Student: How does a binder cover a patch of leucine, isoleucine and valine while accommodating the charged and polar groups around it? That is the problem at this largely helical site on a DUF3820 family protein from Mucilaginibacter.

Target: MENITPNPQVLIDIVQTRMPYGKYKGTIIADIPISYLEWMAGKGFTKDKLGMLLSTTFEIKTNGLSEILFMVKKNLAQANKGSK

Starting nanobody: EVQLLESGGGEVQPGGSLRLSCAASGFISGVLLMSWYRQAPGKQREWVSTILSDGTTLYAESVKGRFTISRDNAKNTLYLQMSSLRAEDTAVYYCAKFSLPPSSSYGSYRLLGYWGQGTLVTVKP

Modelled complex:
């Protein structure tokens, strides 16, 4: 099943979802250190929505895009959607 | 396979301006974001700017107010307008596009990156 979306919903989910278990339980996924994500990548991410959010976050951080997650979180806190 | 190609680099005096372009050879489905990076000699590659699929623009603090990212979807082209250039802006500039293809299985889901080969910007001392 193909899902194509024009908005960055995955980024929104990454900055709003809290880790449900483990060392970083309760931590927003975007705030999990890259070293922990790297360890999880070595074990393999789970085949569910949580695993997708974690693997995408890992790849975002390895590509030097961490500032994007901070700015997405900031924009959501300001509720400034659709102003263009 | 889709390839990205940067152009518009060159030598410029401090305080000058350049416009970089990034053309894609074809369509990339599911583009989440498009970015510019740069790498100065002896340094790690550094993020410069991003435009998200919804048009939101983001900038590194070191370039905010001086650089403007934009796109022309009809021409399938990403731009970086650089002004007030400084010696520390000297670098090879890379464009990148990142797609998140749809998947029926979360376990196969990953961010796909497409990179250009770079264009050199030199700000003379």
């Amino acid at each position: 099943m193909e899902n194509i979306t024009p908005n960055p919903q995955v980024l929104i989910d990454i900055v709003q979802t809290r880790m449900p278990y483990g060392k970083y339980k309760g931590t927003i996924i975007a705030d999990i250190p890259i070293s922990y994500l790297e360890w999880m990548a070595g074990k393999g991410f789970t085949k569910d929505k949580l695993g997708m959010l974690l693997s995408t976050t890992f790849e975002i951080k390895t590509n030097g895009l961490s500032e994007i997650l901070f700015m997405v979180k900031k924009n959501l806190a300001q509720a400034n959607k659709g102003s263009k | 396979e889709v390839q990205l190609l940067e152009s518009g680099g060159g030598e410029v005096q401090p305080g000058g301006s350049l416009r970089l372009s990034c053309a894609a050879s074809g369509f990339i489905s599911g583009v989440l974001l498009m970015s510019w990076y740069r790498q100065a000699p002896g340094k790690q590659r550094e993020w410069v700017s991003t435009i998200l699929s919804d048009g939101t623009t983001l900038y590194a603090e070191s370039v905010k107010g001086r650089f403007t990212i934009s796109r022309d979807n009809a021409k399938n082209t990403l731009y970086l307008q650089m002004s007030s250039l400084r010696a520390e802006d000297t670098a090879v500039y890379y464009c990148a596009k990142f797609s998140l293809p749809p998947s029926s299985s979360y376990g196969s889901y990953r961010l796909l990156g497409y990179w250009g080969q770079g264009t050199l910007v030199t700000v003379k001392p």

Tutor: All structures and effects here come from computation, not experiment. Numbering runs sequentially along each chain, without an antibody scheme. Substitutions are in the binder, and each round is compared with the baseline, the best design so far.

Student: F98, in CDR3, rests against target N63 and L65. Should F98H go into affinity maturation?

Tutor: Yes, it is predicted to boost binding, and joins the baseline. H98 keeps target L65, while binder L58 gains target N75 and binder L111 gains target N63. A smaller, more polar ring may suit this partly polar spot.

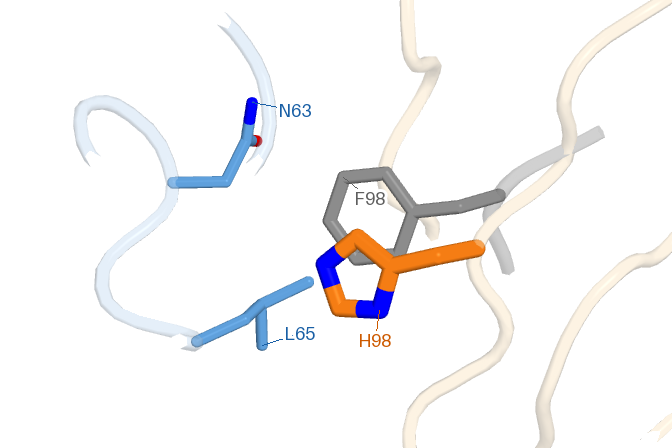
F98H beside target N63 and L65, with the old side chain gray, the new one orange and target residues blue. The close-ups each come from a single predicted structure, whose polar contacts are dashed; the text goes by what most predictions agree on, which may be fewer bonds.

Student: In CDR3, G107 grazes target T46, K47, G51 and S55, and Y109 contacts target M52. What's the verdict on G107P with Y109R?

Tutor: Favourable: predicted binding improves, and both carry forward. P107 settles against target F45, K47 and G51, while R109 has no lasting contact. Proline may add surface and stiffen the loop, but neither substitution is tested alone.

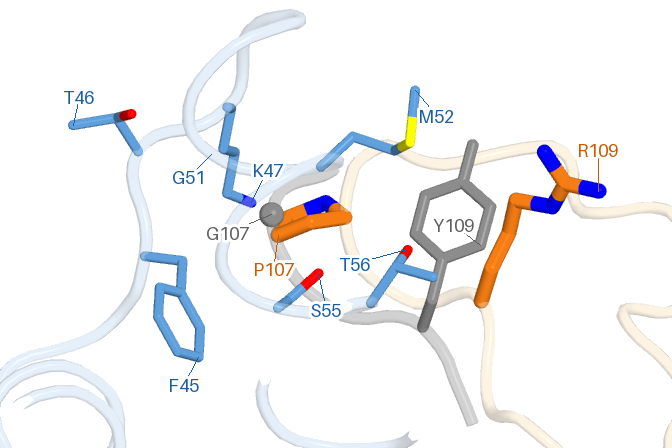
G107P and Y109R with target F45, K47, G51 and M52.

Student: F27, in CDR1, touches target M1, E2 and N3; D54, in CDR2, touches target P8. Does F27L with D54L damage the interface?

Tutor: Yes, predicted binding suffers badly. Neither leucine holds a contact, and the binder shifts, separating its L32 from target P8 and V10, and its Y106 from target K47.

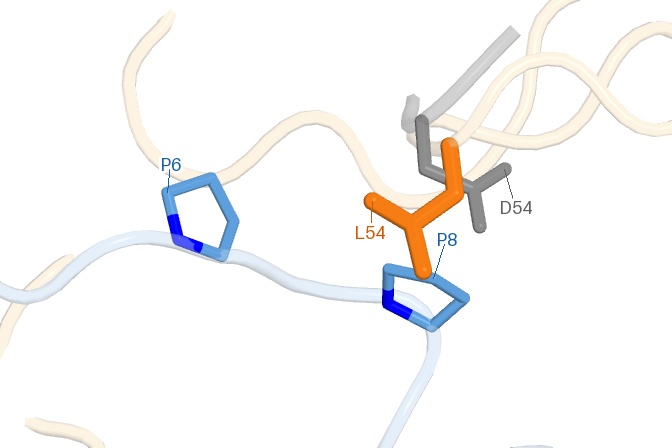
D54L near target P6 and P8.

Student: Should D54L alone, at that contact with target P8, go forward?

Tutor: No, it greatly undermines modelled binding. L54 still touches target P8, but the binder shifts, and its L32, W47 and Y106 lose contacts. Aspartate's charge or shape may help position CDR2.

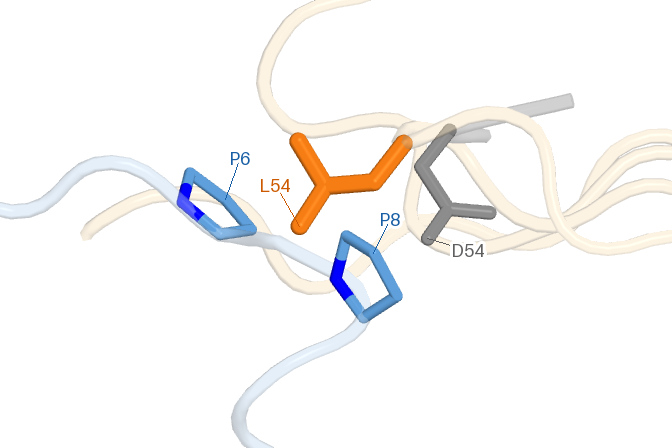
D54L with target P6 and P8.

Student: I28, in CDR1, brushes target N3, and Y106, in CDR3, lies against target K47 and M52. What's the verdict on I28Y with Y106L?

Tutor: Unfavourable, with far weaker predicted binding. No reliable binding arrangement emerges. Losing the ring at 106 may matter, but so may adding one at 28.

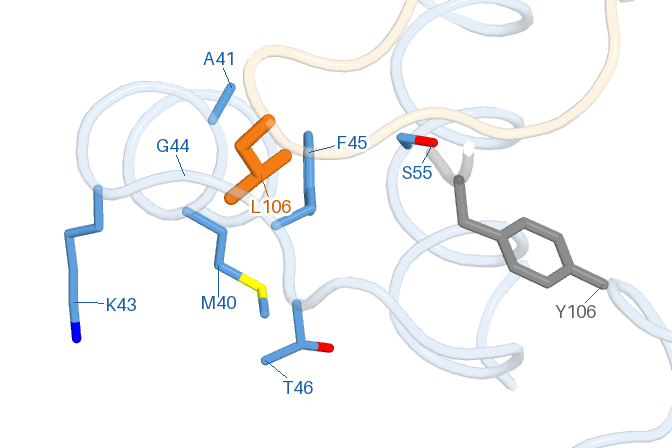
Y106L laid onto the baseline's pose, near target F45, T46 and S55.

Student: D54 touches target P8, and H98 now touches target N63 and L65. Does D54Y with H98S damage the interface?

Tutor: Yes, binding is expected to suffer severely. The binder's placement becomes uncertain. Replacing D54 is again a suspect, though H98S could contribute.

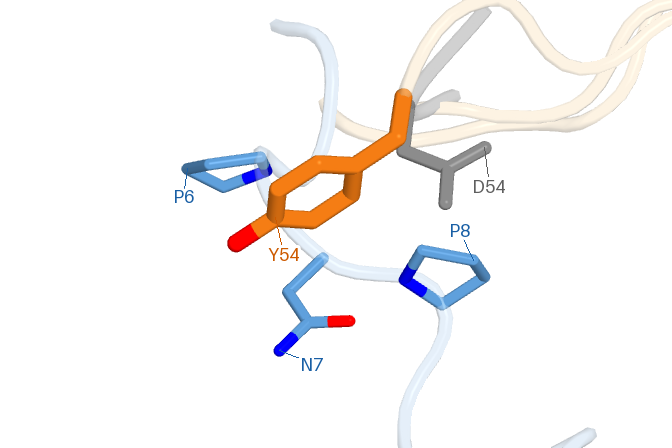
D54Y laid onto the baseline's pose, near target P6, N7 and P8.

Student: I28 brushes target N3, and P107 meets target F45, K47 and G51. Should I28H with P107E go forward?

Tutor: Optional; predicted binding is about the same, so the baseline stays. H28 has no stable contact, and E107 only grazes target M52. Binder L32 loses contacts, binder Y106 trades target K47 for K49, and binder S108 hydrogen-bonds to target S55. Gains and losses may cancel.

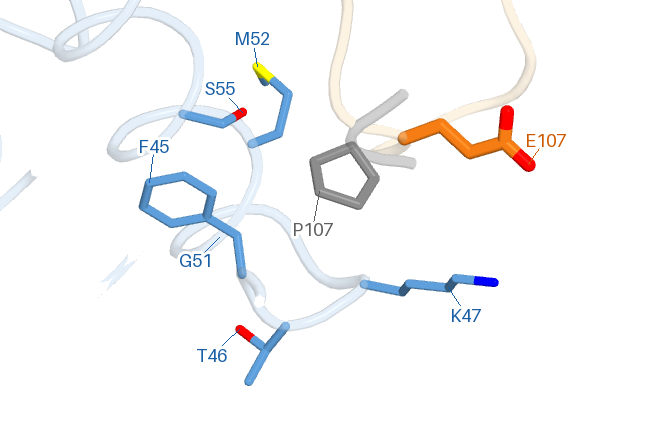
P107E among target F45, K47, G51, M52 and S55.

Student: L52, in CDR2, sits against target L11. What's the verdict on L52Y?

Tutor: Unfavourable: computed binding is much weaker, with no dependable placement. Tyrosine may be too bulky or polar for this leucine-to-leucine contact.

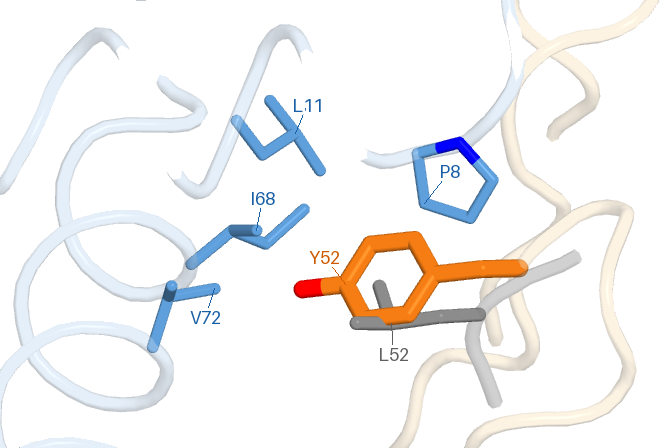
L52Y with target P8, L11, I68 and V72.

Student: In CDR1, G30 has no regular partner, while L33 contacts target I68. Can you tell me whether G30I with L33Q harms the interface?

Tutor: Yes, predicted binding falls steeply, and the complex is poorly defined. Glutamine may put a polar group against a hydrophobic surface, or isoleucine may strain the loop.

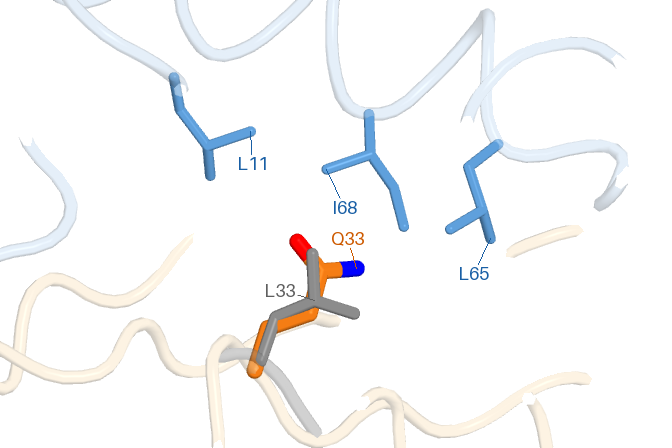
L33Q laid onto the baseline's pose, near target L11, L65 and I68.

Student: L100, in CDR3, only just reaches target V10 and T56. Should L100G be kept?

Tutor: No, it sharply undermines predicted binding, leaving no convincing fit. Glycine probably leaves a gap and loosens the loop.

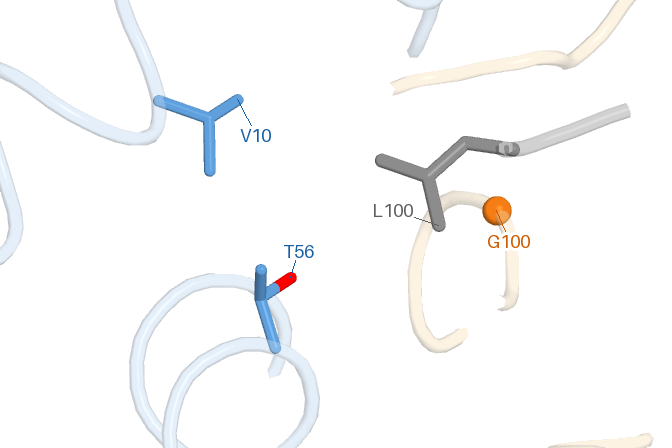
L100G beside target V10 and T56.

Student: G113, in CDR3, makes no sustained target contact. What's the verdict on G113D?

Tutor: Unfavourable, with far weaker modelled binding and no trustworthy placement. The contacts don't explain it; perhaps the loop's base needs glycine's small size.

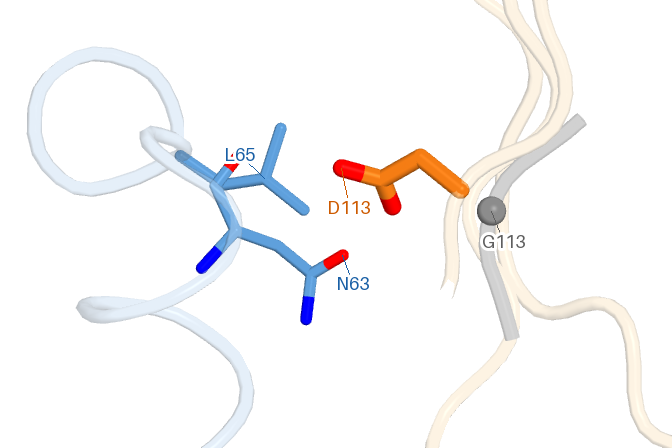
G113D laid onto the baseline's pose, near target N63 and L65.

Student: L111, in CDR3, nestles against target E59, I60 and N63, and its backbone hydrogen-bonds to that glutamate. Does L111Y damage the interface?

Tutor: Yes, predicted binding suffers greatly. Y111 merely skims target E59 and N63, and binder P107 loses target F45. The ring apparently cannot settle where leucine does.

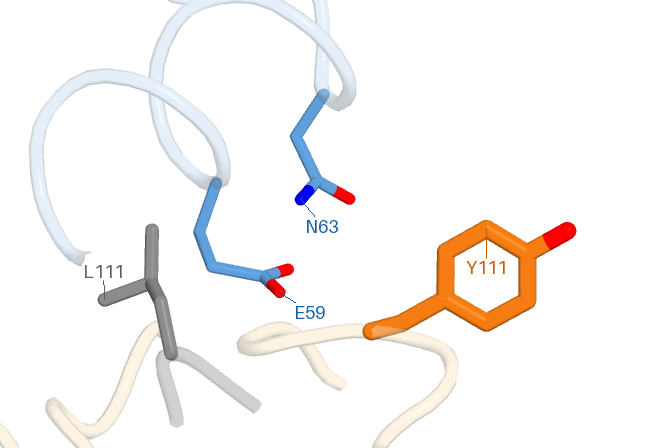
L111Y near target E59 and N63, with the old binder laid onto the new pose.

Student: L100 lightly touches target V10 and T56, while S105, also in CDR3, has no regular partner. Should L100W with S105D go forward?

Tutor: Yes, the pair is predicted to boost binding and enters the baseline. W100 spans target P6, V10, M52 and T56, while D105 stays unengaged. Binder L32 trades target V10 for P6, and binder L111 adds a backbone hydrogen bond to target N63. Tryptophan plausibly fills space that leucine and glycine leave open, though its effect isn't separated from that of S105D.

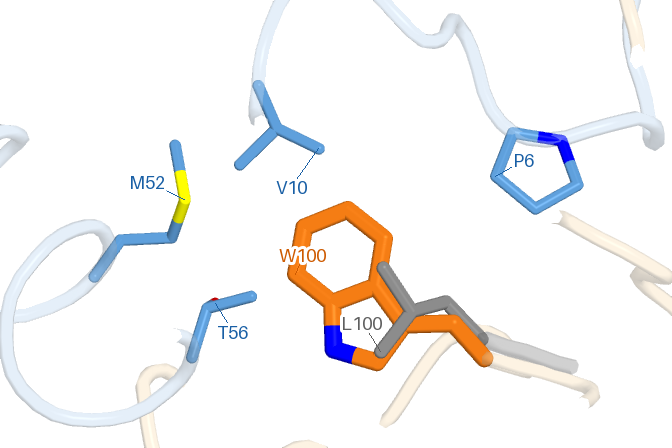
L100W with target P6, V10, M52 and T56.

Student: L32, in CDR1, now lies against target P6 and P8; P101, in CDR3, has no lasting contact. What's the verdict on L32Y with P101D?

Tutor: Unfavourable: predicted binding is far weaker, with no reliable arrangement. Crowding at 32 or a slacker CDR3 could be responsible.

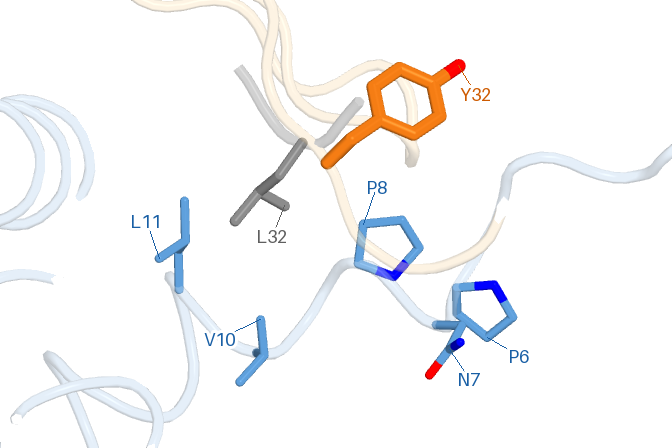
L32Y near target P6, P8, V10 and L11.

Student: Does L32Y alone, beside those target prolines, damage the interface?

Tutor: Yes, computed binding suffers heavily, and placement is again uncertain. This substitution is enough by itself, probably because the ring lacks room.

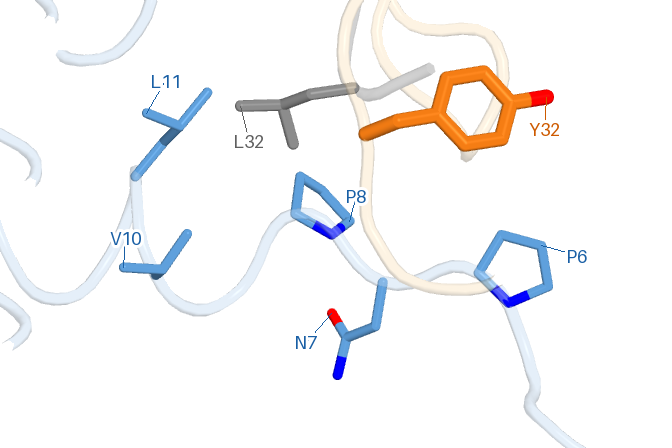
L32Y with target P6, N7, P8, V10 and L11.

Student: G30 now skims target I4 and P6. Should G30N be included?

Tutor: Optional; predicted binding seems unaffected, so the baseline keeps glycine. N30 leans on target P6, apparently adding too little to matter.

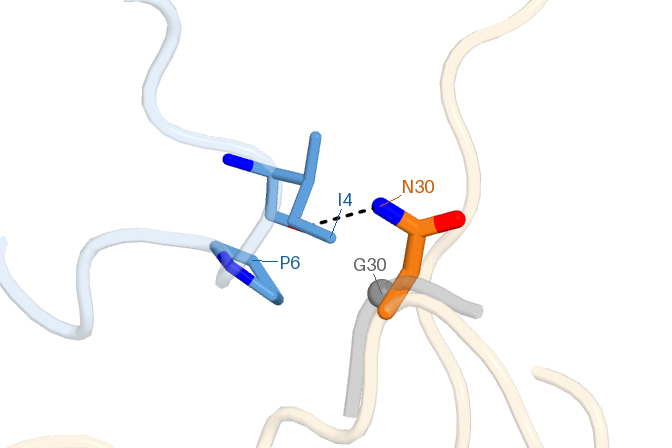
G30N beside target I4 and P6.

Student: L32 contacts target P6 and P8, while S108, in CDR3, has no stable partner. What's the verdict on L32Y with S108H?

Tutor: Unfavourable, with much weaker expected binding and no well-defined complex. S108H doesn't rescue L32Y, and its own effect stays unknown.

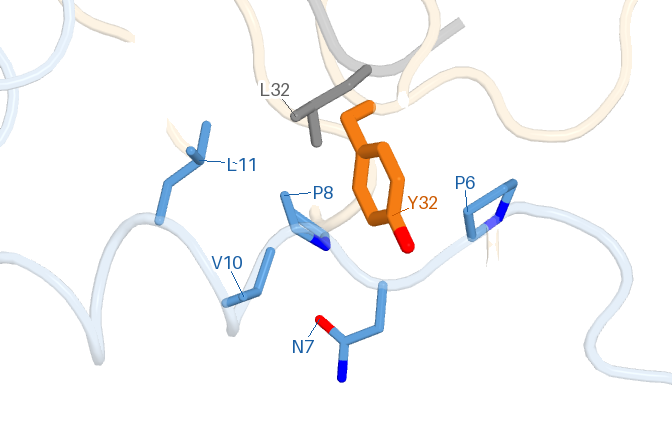
L32Y alongside target P6, P8, V10 and L11.

Student: Would L32D, replacing the leucine against those same prolines, damage the interface?

Tutor: Yes, predicted binding drops drastically, without a dependable fit. Burying a charge against nonpolar rings is probably costly.

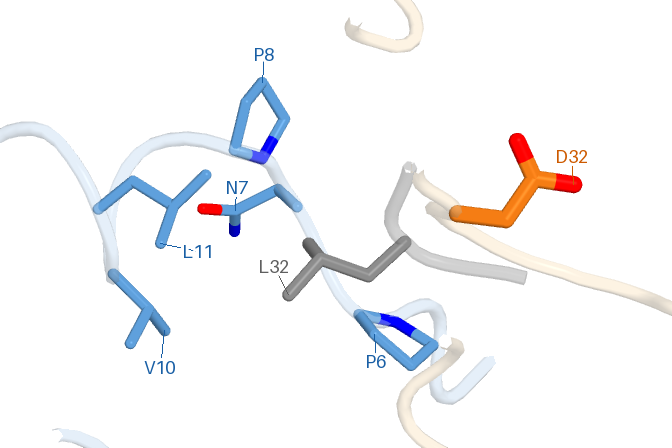
L32D near target P6, P8, V10 and L11.

Student: Which design comes out best overall?

Tutor: The one carrying F98H, L100W, S105D, G107P and Y109R. Its predicted binding is far better than the starting nanobody's, with moderate confidence in the interface.

Final sequence: EVQLLESGGGEVQPGGSLRLSCAASGFISGVLLMSWYRQAPGKQREWVSTILSDGTTLYAESVKGRFTISRDNAKNTLYLQMSSLRAEDTAVYYCAKHSWPPSSDYPSRRLLGYWGQGTLVTVKP

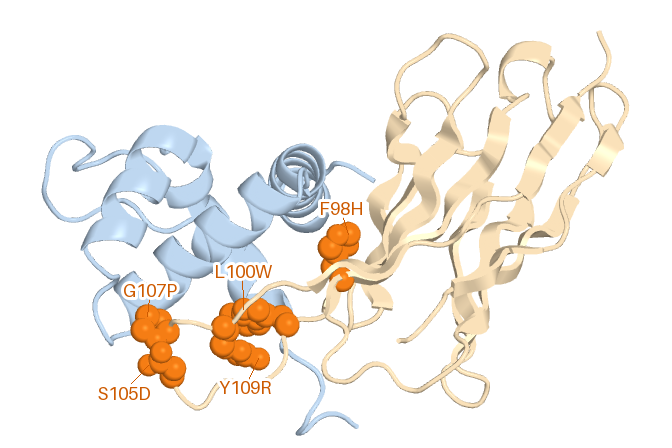
The final complex, with the target pale blue, the binder pale orange and side chains that differ from the start as orange spheres.

Student: So what does this target want from a binder?

Tutor: The predictions favour closely fitted hydrophobic side chains: binder L32 on target P6 and P8, L52 on target P8 and L11, L33 on target I68, and L111 along target E59, I60 and N63. They favour histidine over phenylalanine at 98 and, on evidence from paired substitutions, a large aromatic at 100 and proline at 107, though that proline seems replaceable.

Binder W47, L58 and Y106 extend the modelled contact surface. Polar links border it, including salt bridges from binder E61 to target K74 and from binder R110 to target E59, neither tested by substitution.

The predictions also favour keeping binder D54 and G113, and avoiding tyrosine at 32, 52 or 111, aspartate at 32 and glycine at 100.